Mutating a minibinder against a Klebsiella ABC domain protein

The target is an ATP-binding cassette domain-containing protein from the Klebsiella/Raoultella group.

Target sequence: MFVPQQPHLPHDLLTHVLTYPCLAKVSNERLESCLKRVGLEHLCPRLNKRQSWGHILSSGEQQRLSFSRILLNIPDLICLDESTSHLDDMTAIDLISTICSELPQSIIMVVTHQKAVIDSLDMKFSIEKHYLNKC

Starting binder: QDDSEEYFIALKISGLKKKELKFQARISDSKDGEDYTYLIVLEFKKKRYKVYLYQNKDDGSLRIVYAESVELSQ

Backbone model:
Amino acid sequence: MFVPQQPHLPHDLLTHVLTYPCLAKVSNERLESCLKRVGLEHLCPRLNKRQSWGHILSSGEQQRLSFSRILLNIPDLICLDESTSHLDDMTAIDLISTICSELPQSIIMVVTHQKAVIDSLDMKFSIEKHYLNKC
Amino acid sequence: QDDSEEYFIALKISGLKKKELKFQARISDSKDGEDYTYLIVLEFKKKRYKVYLYQNKDDGSLRIVYAESVELSQ
Repeated sequence: MFVPQQPHLPHDLLTHVLTYPCLAKVSNERLESCLKRVGLEHLCPRLNKRQSWGHILSSGEQQRLSFSRILLNIPDLICLDESTSHLDDMTAIDLISTICSELPQSIIMVVTHQKAVIDSLDMKFSIEKHYLNKC
Repeated sequence: QDDSEEYFIALKISGLKKKELKFQARISDSKDGEDYTYLIVLEFKKKRYKVYLYQNKDDGSLRIVYAESVELSQ
């Protein structure tokens, strides 16, 4: 599953935004549980609101919403492309740790400039002038 | 890291044992991959994943441009 820095948030019900693009028939209980896990519990009362969520949510809330989509999809490979860039380092580490504990059979590949996030991971490589250096 | 932040690629594999994962990183051959800079190849759970990365030469920023998977049948 690919997770960009800026998620696609269509103008729709929050339930449809969370299940975008292809998840069918997810219970509100599961949607609320995933929102709570990523620090978006305050959005639970708004599941049936149709809004432009990309204009309403902060950049950090939009990134947290991408992590709720991960929990709903349960992918084998998770690719994070600057997916915590609008979160402070400790929040980013805690969020990735939450995904790891909830999805223990998944691999998370992280591309980021947040060194503290990288230092919390198992294998790391730096990129310098088109060279990939194992740290 | 001349004028931009340093970028990193890292893996979290806490639930999966390292012996169950194959990891390779390759630099694009200009003949084969003009649309990407790096190719990351992962093999686990009988699948091969290919993740294609592009590094902007002007600011050094890195992004994932494409990903694919194939079942290992052999």

All structures and rankings here are computed predictions, and none has been measured.

The first variant pairs F23V with I40M and ranks higher, becoming the working design. The smaller valine keeps its contact with the target's F125 and adds M123. The flexible methionine still lies against the target's M109 and now reaches F125 too. Together they probably fit this hydrophobic patch more closely.

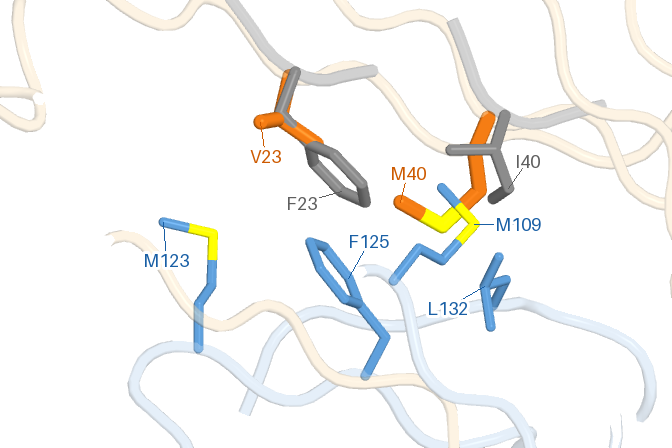
I40M and F23V near the target's M109, M123 and F125, with old side chains in gray, new ones in orange and target residues in blue. Throughout, dashed lines are the polar contacts of just the one model drawn; the text goes by what most predictions agree on, which may be fewer bonds.

Combining A10M, V23I and R63K ranks far lower, with no reliable binding pose predicted. The binder's A10 hydrogen-bonds through its backbone to the target's V110 and sits against I118, L121 and K124, where methionine may be too large. The salt bridge from the binder's R63 to the target's D81 is also at stake.

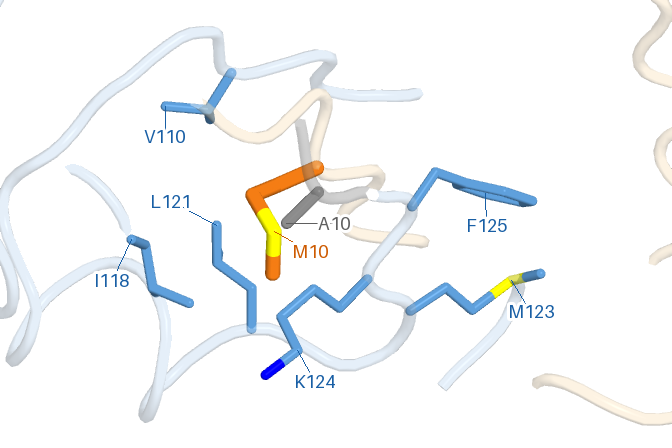
A10M beside the target's V110, I118, L121 and K124.

With E5P, K17V and A67I, the binder ranks higher, and all three are carried forward. Positions 17 and 67 had no steady hold on the target. Now valine meets the target's Q105 and I107, and isoleucine its F2 and C79, while position 5 lets go of the target's H113. The added hydrophobic contact plausibly explains the gain.

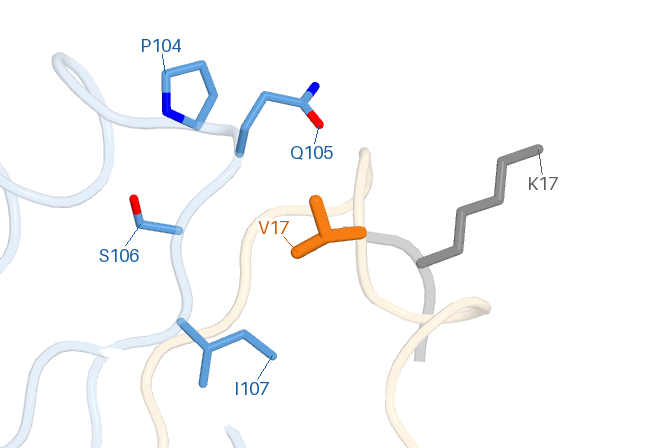
K17V near the target's Q105 and I107, with the two binders overlaid.

L11Q, A25S and L62D together rank far lower, and no dependable pose emerges. All three put polar groups at nonpolar contacts: position 11 faces the target's M109, M123 and F125, position 25 its L132, and position 62 its V111 and I127. Burying such groups without partners is generally costly.

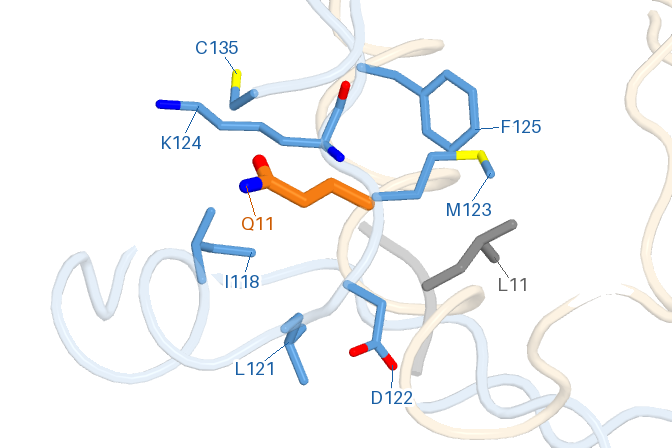
L11Q overlaid near the target's M123 and F125.

A variant with F8H, I13A and F44H ranks about the same, so the working design stays. H8 keeps the backbone hydrogen bond to the target's T112 and the contact with I118. A13 loses the target's M123 but retains its backbone bond to D122. H44 preserves the old contacts and adds a hydrogen bond to the target's Q105 backbone.

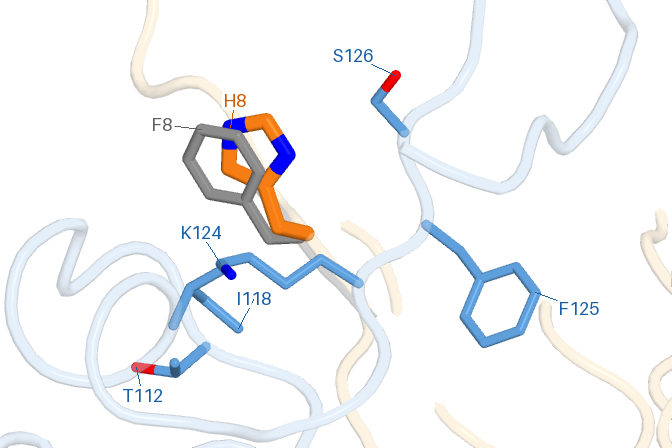
F8H beside the target's T112 and I118.

Next come I9N, I27L and L53M, which rank far lower and leave the pose unresolved. The binder's I9 rests on the target's M109, V111 and F125, a greasy surface ill suited to asparagine. That makes I9N the likeliest cause, since the other two mutations stay hydrophobic.

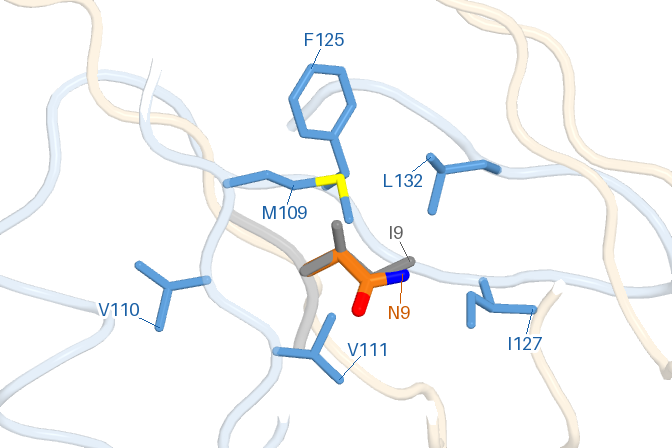
I9N among the target's M109, V111 and F125.

The pair K12L and I13A also ranks far lower, without a credible pose. I13A was tolerated in an earlier combination, so suspicion falls on K12L. The lysine stretches along the target's I96, C100, I108 and L121 and forms a salt bridge with D122. Leucine has neither that reach nor the charge.

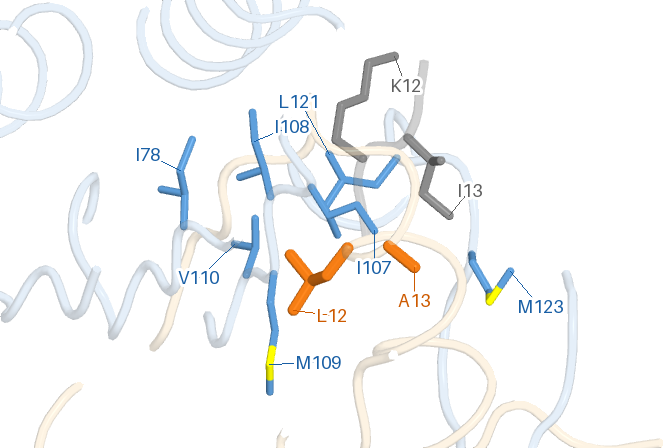
K12L and I13A overlaid near the target's I108, L121 and M123.

F8L with L21K leaves the ranking essentially unchanged and is not kept. L8 loses the target's I118 but still bonds to the T112 backbone, and K21 gives up the target's I107. Those side-chain contacts may be dispensable, or offset by new ones such as the binder's I9 reaching the target's I127.

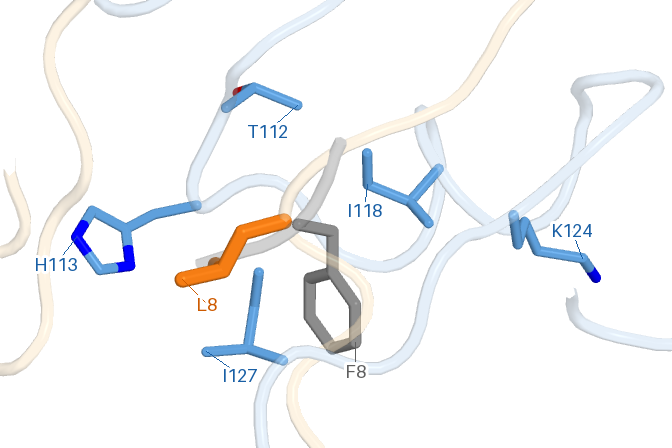
F8L near the target's T112 and I118.

The variant carrying I13N and Y49L ranks far lower. N13 trades contact with the target's M123 for a hydrogen bond to its S106 backbone, while L49 touches the target's L77 as tyrosine did. The binder's S14 also leaves the target's P104. These modest changes do not readily explain so large a drop.

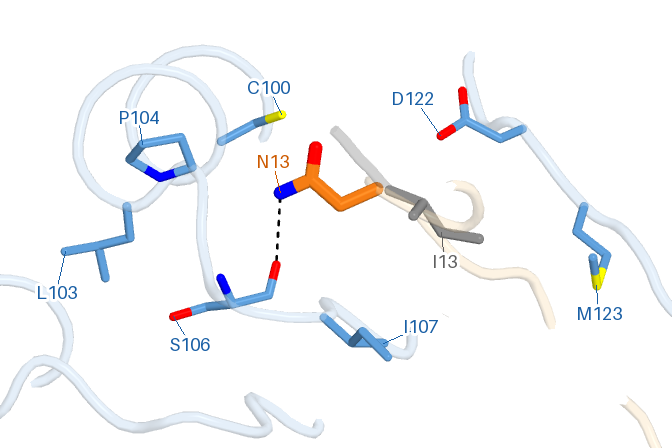
I13N near the target's S106, D122 and M123.

Introducing L11F and L42I yields a variant that ranks higher and takes over as the working design. F11 keeps leucine's contacts with the target's M109, M123 and F125 and its backbone bonds to D122 and M123, and the ring may fill that space better. I42 picks up the target's L77. The binder's K12 loses its salt bridge, so that pairing appears optional.

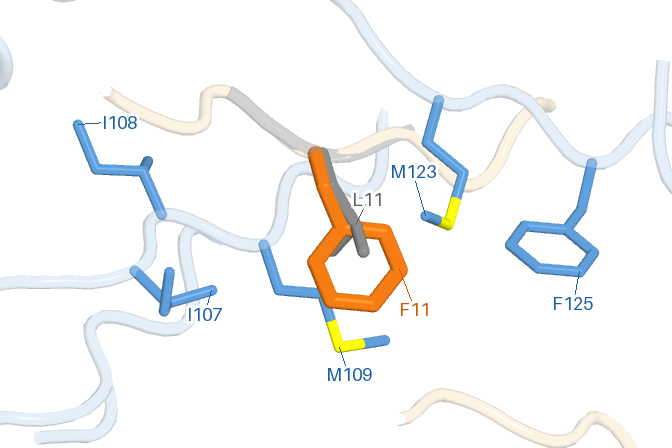
L11F against the target's M109, M123 and F125.

A10R, F11L and M40A rank far lower as a set, and the binder shifts on the target. Positions 10 and 11 lose their backbone hydrogen bonds, and A40 only grazes the target's M109, where methionine covered both M109 and F125. A bulky arginine may pry the paired strands apart while the smaller side chains weaken the packing.

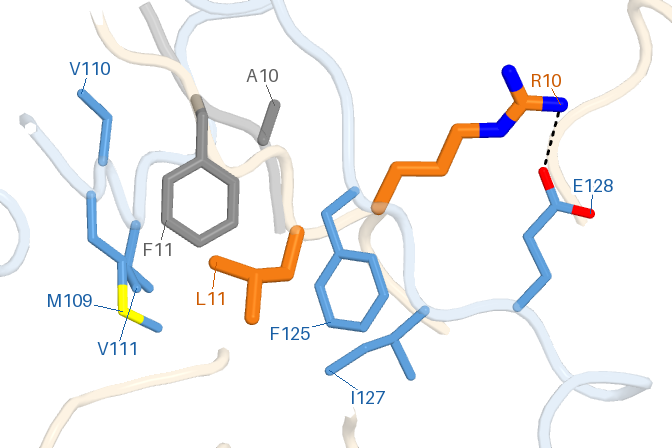
F11L and A10R near the target's M109, V110 and I127, with the two binders overlaid.

Y38F plus S61R ranks on a par with the working design, which is retained. Without the hydroxyl, position 38 loses its hydrogen bond to the target's H130 backbone and its contacts with H130 and Y131, though the ring stays on I127 and L132. R61 gains a hydrogen bond to the target's Q5, which may compensate.

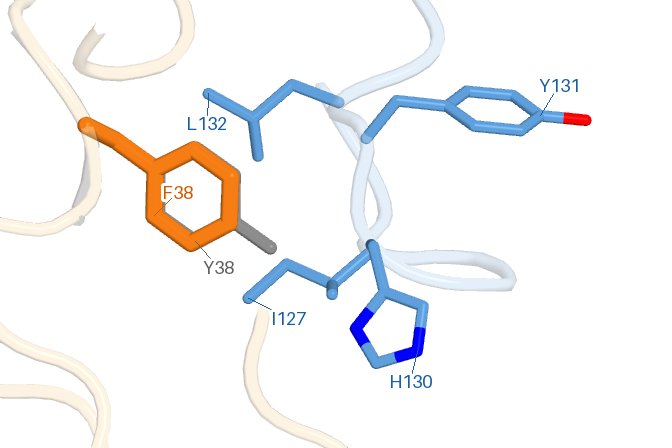
Y38F beside the target's I127, H130, Y131 and L132.

When A10V accompanies F11L, the binder ranks lower. V10 keeps the backbone bond to the target's V110 and adds contact with I118, but L11 loses the target's F125 and the backbone bond to D122. This fits a preference for phenylalanine at 11, although the branched valine may also disturb its neighbor.

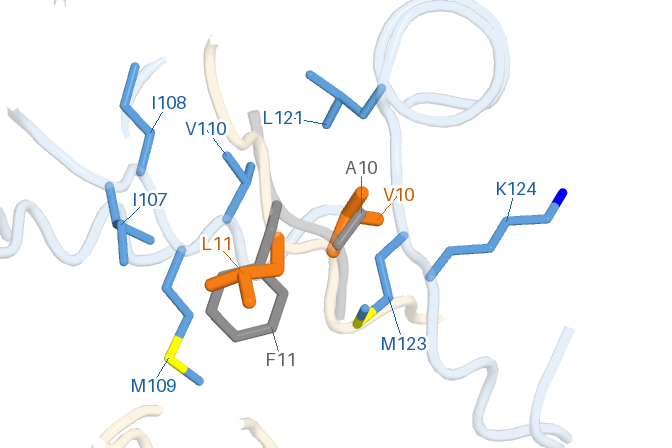
A10V and F11L near the target's M109, V110, L121 and M123.

L16V and Y38N likewise rank lower. V16 barely reaches the target's P104, where leucine sat firmly. N38 keeps only the target's L132, losing I127, H130 and Y131. Since phenylalanine was tolerated at 38, the ring may matter more than the hydroxyl, though the shorter side chain at 16 could share the blame.

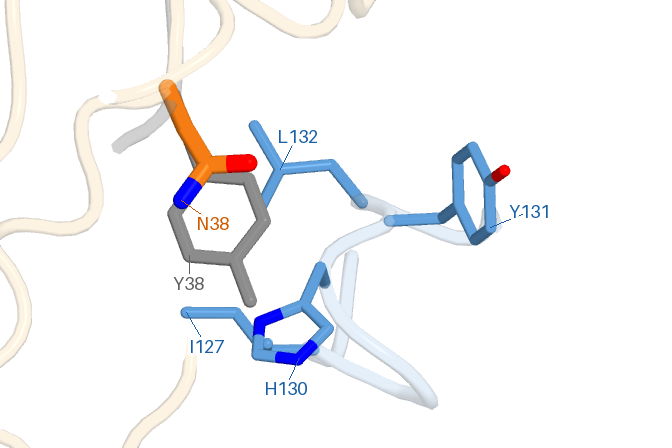
Y38N beside the target's I127, H130, Y131 and L132.

Three aromatic mutations, I9F, K12Y and I64Y, rank far lower. F9 and Y64 actually touch more of the target, with Y64 hydrogen-bonding to the backbone of its L80 and M109. But Y64 gives up the backbone bond to the target's D81, and Y12 loses its I96, I108 and L121. As with K12L, the lysine's shape may be hard to replace.

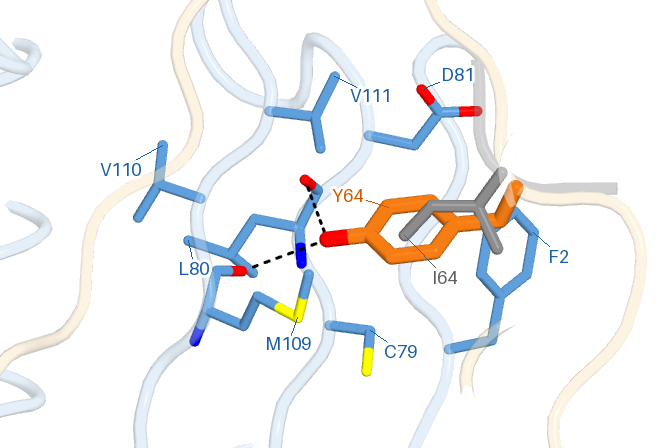
I64Y among the target's F2, C79, L80, D81, M109 and V111.

With Y49A, L53I and R63N, the binder ranks far lower and has no trustworthy pose. Alanine removes the ring that lay on the target's L77, isoleucine reshapes a contact with its M109, and asparagine replaces an arginine that only brushed its D81. The lost ring is a plausible cause, but it is not tested alone.

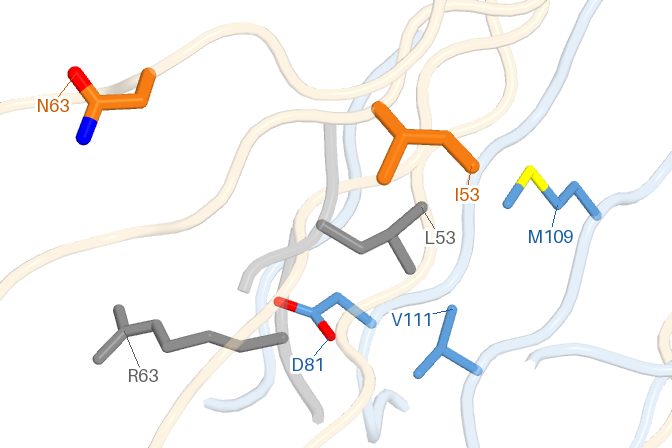
L53I and R63N overlaid near the target's D81, M109 and V111.

Y49L combined with L62E ranks far lower, with the binder displaced. L49 leaves the target's L77 and only skims I107 and M123. E62 makes no lasting contact, whereas leucine sat on the target's V111 and I127. As with L62D, a charge probably suits this hydrophobic spot poorly, and losing the tyrosine at 49 again coincides with a large drop.

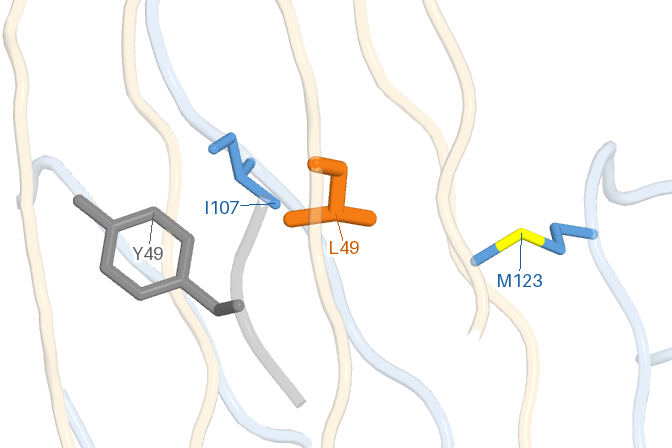
Y49L near the target's I107 and M123, with the two binders overlaid.

The best design overall carries E5P, L11F, K17V, F23V, I40M, L42I and A67I. It ranks far higher than the start, and its interface is predicted with confidence.

Final binder: QDDSPEYFIAFKISGLVKKELKVQARISDSKDGEDYTYLMVIEFKKKRYKVYLYQNKDDGSLRIVYIESVELSQ

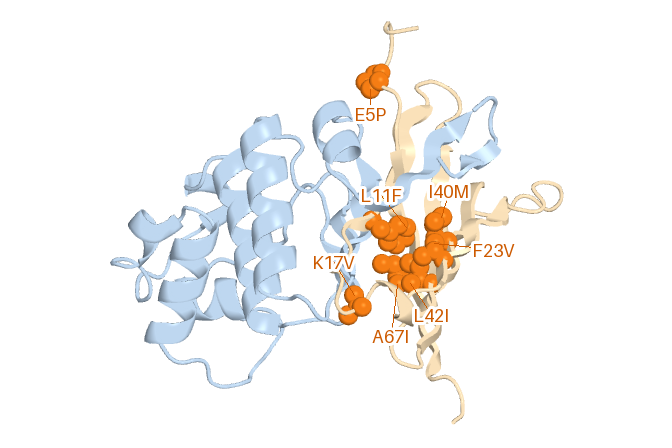
The final complex, with the target in pale blue, the binder in pale orange and the mutated side chains as orange spheres.

Against this target, the predictions favor a binder strand, positions 8 to 12, that pairs through its backbone with the target's I108 to T112 on one side and D122 to F125 on the other. Along it they favor isoleucine at 9, a small alanine at 10, phenylalanine at 11 and a long lysine at 12. The target's M109, M123 and F125 form a hydrophobic center, covered by the binder's F11, V23 and M40.

Around that center, the favored binder side chains are largely nonpolar: I42 and Y49 on the target's L77, L62 on its V111 and I127, I64 and I67 near its F2, V17 by its Q105, and an aromatic ring at 38 by its I127 and L132. Binder positions 8, 21 and 44 look more forgiving. The predictions disfavor polar or charged residues at 9, 11 and 62, bulk at 10, and replacing K12 or Y49. Because every variant changes several residues at once, each of these preferences remains an inference.